The target is an ABC transporter ATP-binding protein from Desulfovibrio: MLRAKDIRAAYGTDEILHGVDIDLHPGEAVALLGPNGSGKTTLLRVLAGSLTPTAGTVHLQDADIRRLSPRERARRVAVLSQRSAAPQGMTALQMVLLGRYPWLGWWGSYSAEDRRIAHEALEETGALSLAARQVSELSGGELQRVALARTLAQQSPVLLLDELAAGLDLARMLELFDLLERRRRAGAALLLVMHDCNLAAQYATRLLGLREGRVLFDGPVRRCFTAENLRALYAVDLHIVPHPRNGLPQALPLRPRGPEYREVSPHDA

The starting nanobody, numbered sequentially rather than by an antibody scheme: QLQLVESGGGLVQAGGSMRLSCAASRNVTLMMMGWHRQAPGKQRELVAKIFGEFIDYADSVKGRFTISRDNTKNTVYLQMNSLKVEDTAVYYCAALNVETEADYWGQGTQVTVSS

This is the structural model for those sequences.
Amino acid sequence: MLRAKDIRAAYGTDEILHGVDIDLHPGEAVALLGPNGSGKTTLLRVLAGSLTPTAGTVHLQDADIRRLSPRERARRVAVLSQRSAAPQGMTALQMVLLGRYPWLGWWGSYSAEDRRIAHEALEETGALSLAARQVSELSGGELQRVALARTLAQQSPVLLLDELAAGLDLARMLELFDLLERRRRAGAALLLVMHDCNLAAQYATRLLGLREGRVLFDGPVRRCFTAENLRALYAVDLHIVPHPRNGLPQALPLRPRGPEYREVSPHDA
Amino acid sequence: QLQLVESGGGLVQAGGSMRLSCAASRNVTLMMMGWHRQAPGKQRELVAKIFGEFIDYADSVKGRFTISRDNTKNTVYLQMNSLKVEDTAVYYCAALNVETEADYWGQGTQVTVSS
Repeated sequence: MLRAKDIRAAYGTDEILHGVDIDLHPGEAVALLGPNGSGKTTLLRVLAGSLTPTAGTVHLQDADIRRLSPRERARRVAVLSQRSAAPQGMTALQMVLLGRYPWLGWWGSYSAEDRRIAHEALEETGALSLAARQVSELSGGELQRVALARTLAQQSPVLLLDELAAGLDLARMLELFDLLERRRRAGAALLLVMHDCNLAAQYATRLLGLREGRVLFDGPVRRCFTAENLRALYAVDLHIVPHPRNGLPQALPLRPRGPEYREVSPHDA
Repeated sequence: QLQLVESGGGLVQAGGSMRLSCAASRNVTLMMMGWHRQAPGKQRELVAKIFGEFIDYADSVKGRFTISRDNTKNTVYLQMNSLKVEDTAVYYCAALNVETEADYWGQGTQVTVSS
């Protein structure tokens, strides 16, 4: 679906990515983890085609991204990133319909199907009631749901999602991940830039750990979600336990021990 | 009502350059804007379009023509470089409301490329 090999990227002479390999396959959800400054946003931009790498290649459905027009690229990959301003004078529905642009005819308008897709995307993200609102009047959380709806309306097989769930309450966040799970099961390939490793363990199929522009680990959650890997990635010690309902690994922080705390021995029980 | 007025056409030698302008009577930021052309005896064809951040070109003009817009002036431009005799046509600015299919056309401006 998406294949990147030996990706090197720089801003001027400051090399950020140092030979990164990544593949996304249909039905996978890859959580991209790593500390700030590890190159996650740079990698996402290279995979989206908005930043030209200094070396390596990116293929979308076996087509070299450099040979695709912006419209052809948008049919294959959709990106939700940190974006600047919403277009002025635009309703939420109009903004979501922009996701259908790659599918418009050469000189034509949105079809009834395009409108249906846009409405469904607004409903899925809990933003249907905002459809007639001006995007300039939306809160940050409201705008985020509308922007996600636009991304979903594009119906690209590859979704690159940055800072998903930032600023959402727990209930809305879980609804969002359930939506993404349905898209993954329907065959979408997802790359999720995430801060919360515990959510990544529950909702991703694979983890990709990025540090200082290099991949430290890439593999199934059960294999890669380990205290050793998380220590290598974040420089913190975490206790890994299985989730009681599904057995997927979860990381518990360790509070620094003071004089009043003692480790409980099995013999003391 | 929307009015579109083209300017910048004229005579140019093959290999030369020319810039067309299309002034809109009101804000067109949310419309698909395009340049169409019609050579004598031929059907009108879209050569370039812009909608939001999306720009597309006909194969016959890729690499030679550049469409752009200045929303503060409600103006759309077509920069035509490396002009060929076959680029000779009347060039029309058009605006399409992608939600209603309503479209609006300018009067056209003649571009003549001499060998």

All structures and effects on binding described here come from a structure prediction model, and none has been measured in a lab.

What does A58S do at the binder's Ala58, a CDR2 residue that only grazes the target's Trp106?

Result: It is predicted to be harmless. Serine grazes Trp106 too, so its hydroxyl seems to add little. The starting nanobody remains the working design.

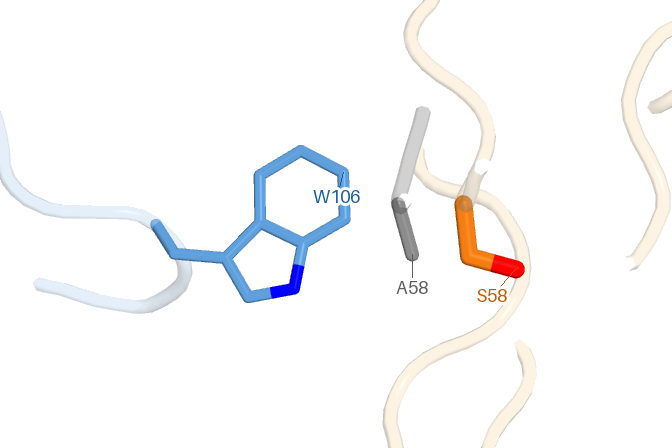
A58S beside target Trp106, with the old side chain gray, the new one orange and the target blue. Only one of the repeated predictions is pictured each time, with dashes for its possible hydrogen bonds; the text follows the consensus of the predictions, so the two can differ.

How does E99V+D103E fare in CDR3? Binder Glu99 packs against and hydrogen-bonds to target Gln94, with a backbone hydrogen bond to Arg115, while binder Asp103 just brushes target Trp107.

Result: This variant is a better predicted binder and becomes the working design. Val99 keeps the backbone bond and trades Gln94 for the target's Leu97 and Tyr110, which suit a nonpolar side chain. Glu103, one methylene longer than aspartate, now hydrogen-bonds to Trp107. Either substitution, or both, could be responsible.

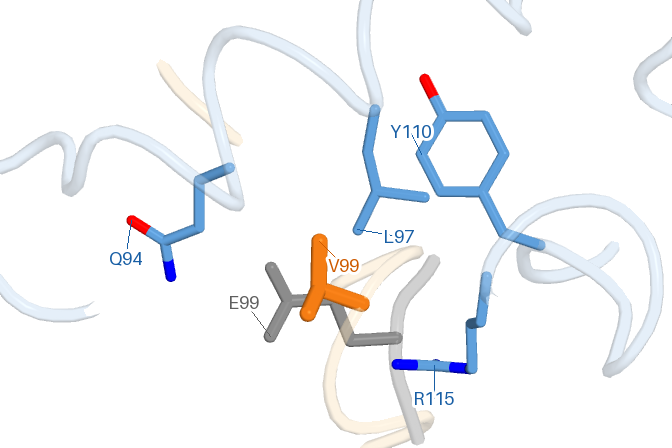
E99V with target Gln94, Leu97, Tyr110 and Arg115.

What about Y57M+L96T? The binder's Tyr57 skims target Trp106, and its Leu96 rests against target Trp107 and Gly108.

Result: The pair is expected to reduce affinity and is dropped. The model cannot place this variant reliably, so its contacts are unknown. A small polar threonine may cover Trp107 poorly, but the two effects cannot be separated.

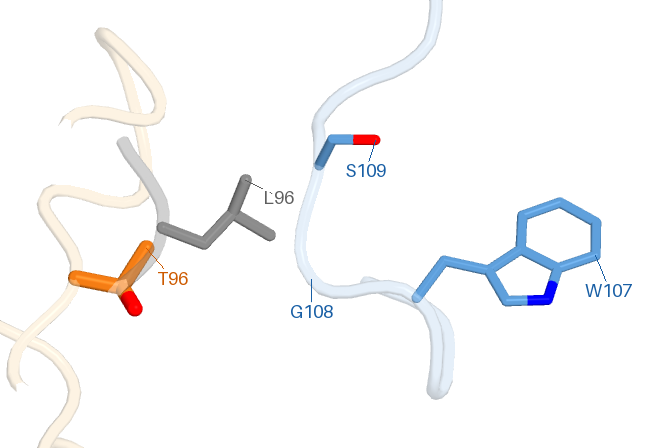
L96T with target Trp107, Gly108 and Ser109.

Does a larger ring matter at binder Tyr57? Y57W changes a residue that hardly reaches target Trp106.

Result: Predicted affinity is about the same, and tyrosine stays. Tryptophan makes equally marginal contact, suggesting that the extra surface goes unused.

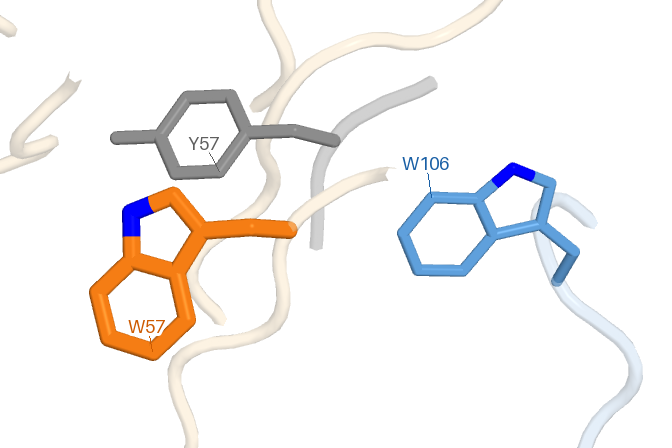
Y57W beside target Trp106.

What happens with F54T, where the binder's Phe54 in CDR2 lies against target Pro70 and Tyr101?

Result: The variant is a poorer predicted binder and is set aside. Threonine loses Pro70 and scarcely reaches Tyr101. Proline and tyrosine both offer rings for an aromatic side chain to pack against, and a short polar residue probably cannot replace that surface.

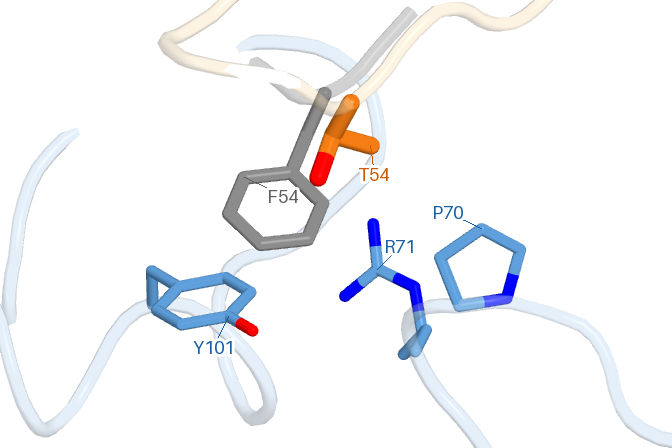
F54T with target Pro70, Arg71 and Tyr101.

How does L30D+A58M compare? The binder's Leu30, in CDR1, sits against target Gly89 and Met90, while its Ala58 lightly touches target Trp106.

Result: The combination is predicted to be harmful and is not kept. Asp30 retains only faint contact with Gly89 and Met90, and Met58 still just grazes Trp106. A carboxylate is a plausible mismatch for methionine's nonpolar side chain, though this variant alone cannot assign the blame.

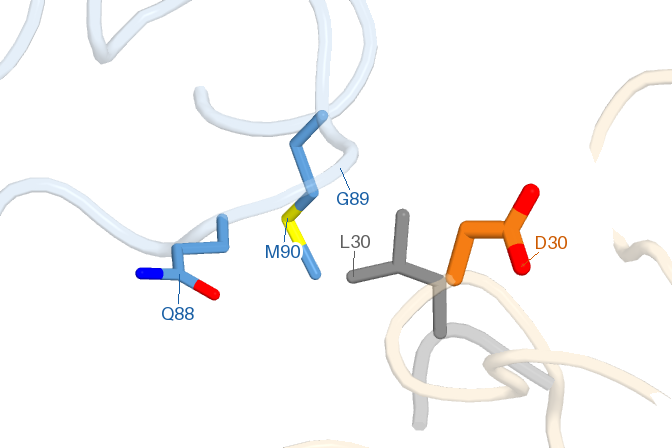
L30D with target Gln88, Gly89 and Met90.

Does branching matter at binder Leu96? L96I rearranges the side chain that meets target Trp107 and Gly108.

Result: Little change in affinity is expected, so leucine stays. Isoleucine keeps both contacts, probably because it offers similar nonpolar bulk. Elsewhere, the binder gains packing against target Pro70 and Leu104 but loses some against target Gly89, Met90 and Leu98.

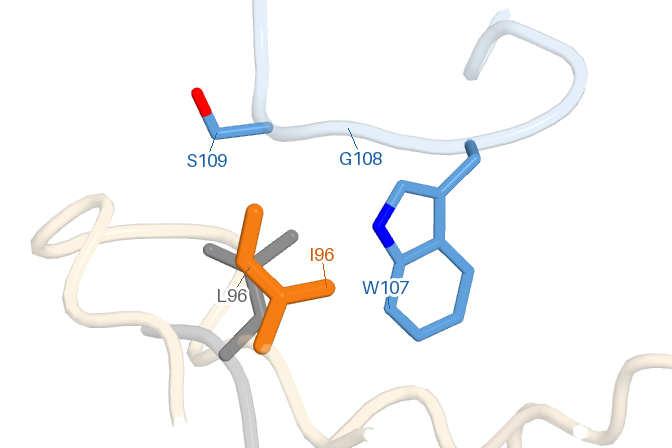
L96I with target Trp107, Gly108 and Ser109.

What does A58M do alone, given binder Ala58's glancing contact with target Trp106?

Result: It is predicted to be harmless, and the working design is unchanged. Methionine engages Trp106 no more than alanine or serine does. This points to L30D as the likely cause of the loss in L30D+A58M.

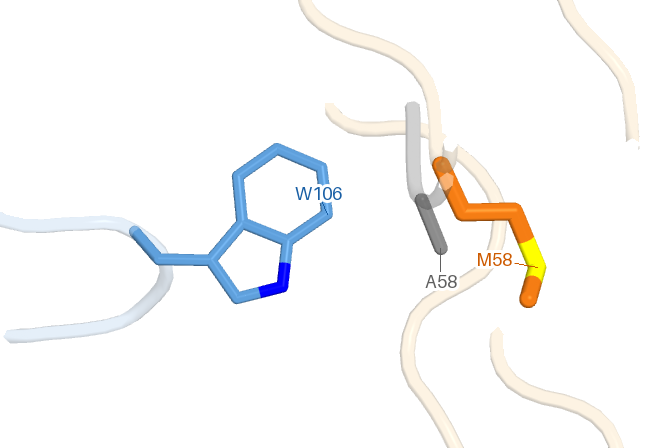
A58M beside target Trp106.

What follows from D56T, which removes a CDR2 charge where binder Asp56 lies against target Trp106?

Result: Reduced affinity is expected, and aspartate is retained. Threonine still packs against Trp106. Binder Leu30 loses target Gly89, but that also happens in neutral variants, so the contacts do not explain this outcome.

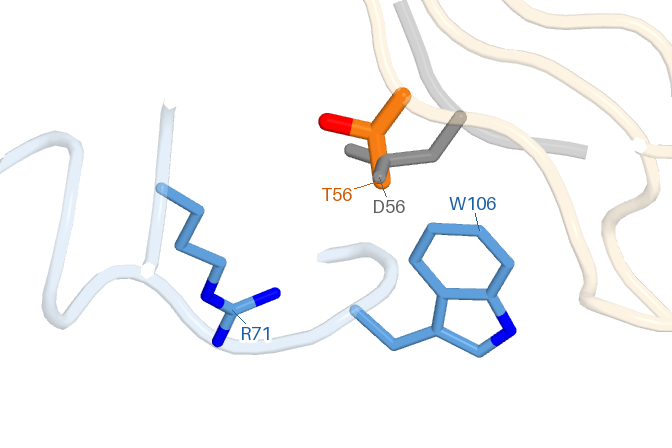
D56T with target Arg71 and Trp106.

And E101T in CDR3? Binder Glu101 both packs against target Ser109 and hydrogen-bonds to it.

Result: The variant is a comparable predicted binder and is not carried forward. Threonine keeps the packing without the hydrogen bond, while binder Val98 picks up target Leu104. The bond may be dispensable, or the new contact may offset its loss.

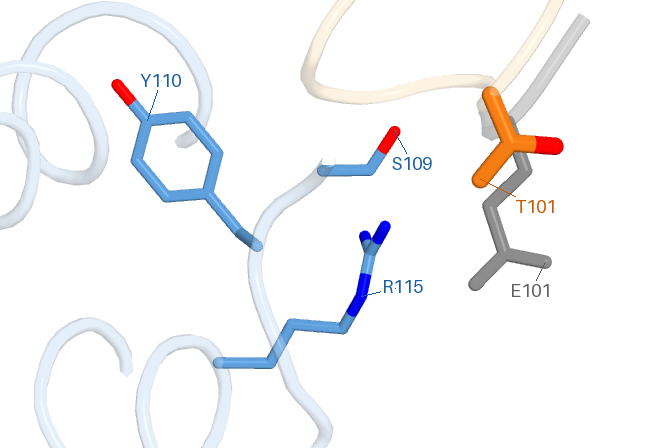
E101T with target Ser109, Tyr110 and Arg115.

How does the design respond to M32L, where binder Met32 in CDR1 leans on target Trp107?

Result: The substitution is predicted to be neutral, and methionine stays. Leucine meets Trp107 as well, so either medium-sized hydrophobic side chain appears to serve.

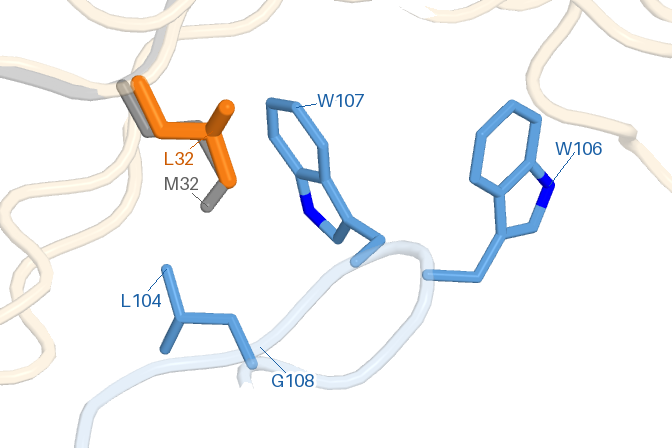
M32L with target Leu104, Trp106, Trp107 and Gly108.

What comes of G52L? The binder's Gly52, in CDR2, has no side chain and no consistent contact with the target.

Result: This variant is a far better predicted binder and becomes the working design. Leu52 packs against the target's Leu98, in a helix. Binder Thr29 and Leu30 also gain target Pro87, while some contacts with target Gly89, Trp107 and Ser109 disappear. The likely benefit is burial of nonpolar surface between the two leucines, perhaps helped by a shift in how CDR1 sits.

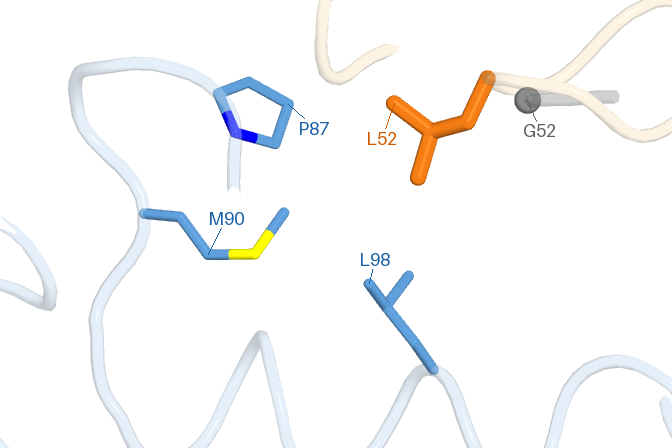
G52L with target Pro87, Met90 and Leu98.

What does F54M do, exchanging a ring for a flexible chain where binder Phe54 now rests on target Tyr101?

Result: It is predicted to be harmful, so phenylalanine remains. Methionine contacts target Arg71 and Tyr101, and neighboring binder residues gain some packing. However, CDR1 loses target Pro87, and binder Phe51 loses target Leu98. With both threonine and methionine falling short, the position seems to favor a flat aromatic ring over hydrophobicity alone.

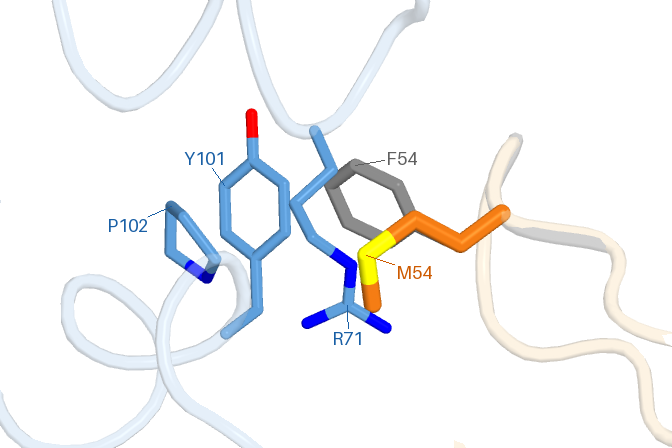
F54M with target Arg71, Tyr101 and Pro102, the old binder laid onto the new pose.

How does V98L play out in CDR3? Binder Val98 touches target Leu104 and Tyr110, and its backbone hydrogen-bonds to that of Tyr110.

Result: The substitution is expected to enhance affinity and joins the working design. Leucine preserves those contacts and also reaches target Tyr101, probably filling this hydrophobic patch more completely. Binder Glu101 trades its hydrogen bond with target Ser109 for a salt bridge with Arg115. Binder Leu46 gains a backbone hydrogen bond to target Trp106, while binder Asp56 loses a hydrogen bond to target Tyr101.

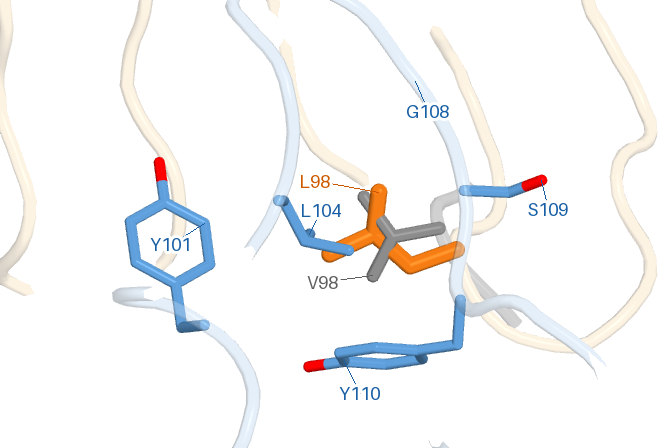
V98L with target Tyr101, Leu104, Gly108, Ser109 and Tyr110.

The best design overall carries G52L+V98L+E99V+D103E. It is a far better predicted binder than the starting nanobody, and its interface is modelled with confidence.

Its sequence: QLQLVESGGGLVQAGGSMRLSCAASRNVTLMMMGWHRQAPGKQRELVAKIFLEFIDYADSVKGRFTISRDNTKNTVYLQMNSLKVEDTAVYYCAALNLVTEAEYWGQGTQVTVSS

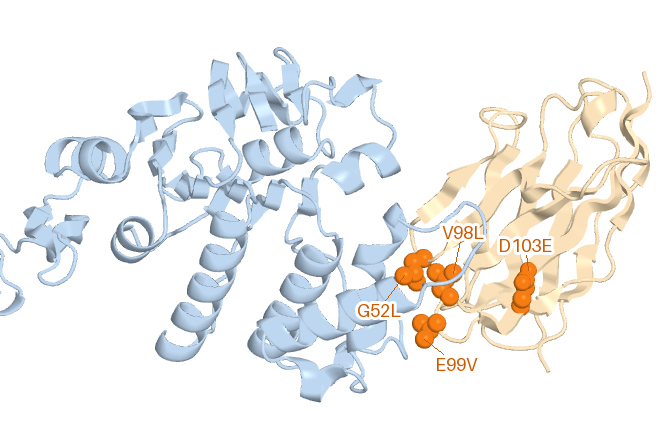
The final complex, with the target pale blue, the binder pale orange and side chains that differ from the start as orange spheres.

The predictions favor a binder that surrounds the target's two loop tryptophans and covers the neighboring helical surface with hydrophobic side chains. The binder's Met32, His36, Leu46, Ala94 and Leu96 pack around target Trp107, and its Glu103 adds a hydrogen bond. Target Trp106 meets binder Leu46, Lys49 and Asp56. Similar nonpolar residues are tolerated at binder positions 32 and 96.

The clearest predicted gains come from leucine at binder position 52, reaching target Leu98, and at binder position 98, reaching target Tyr101 while keeping the backbone bond to Tyr110. Binder Val99 and Glu103 are favored as a pair. The model also prefers an aromatic ring at binder position 54, aspartate over threonine at 56 and, probably, a nonpolar residue at 30.

The changes to avoid, by these predictions, are removing that ring, D56T, a negative charge at binder position 30, and the combination Y57M+L96T. Extra bulk at binder positions 57 and 58, on the fringe of the interface, brings no expected benefit.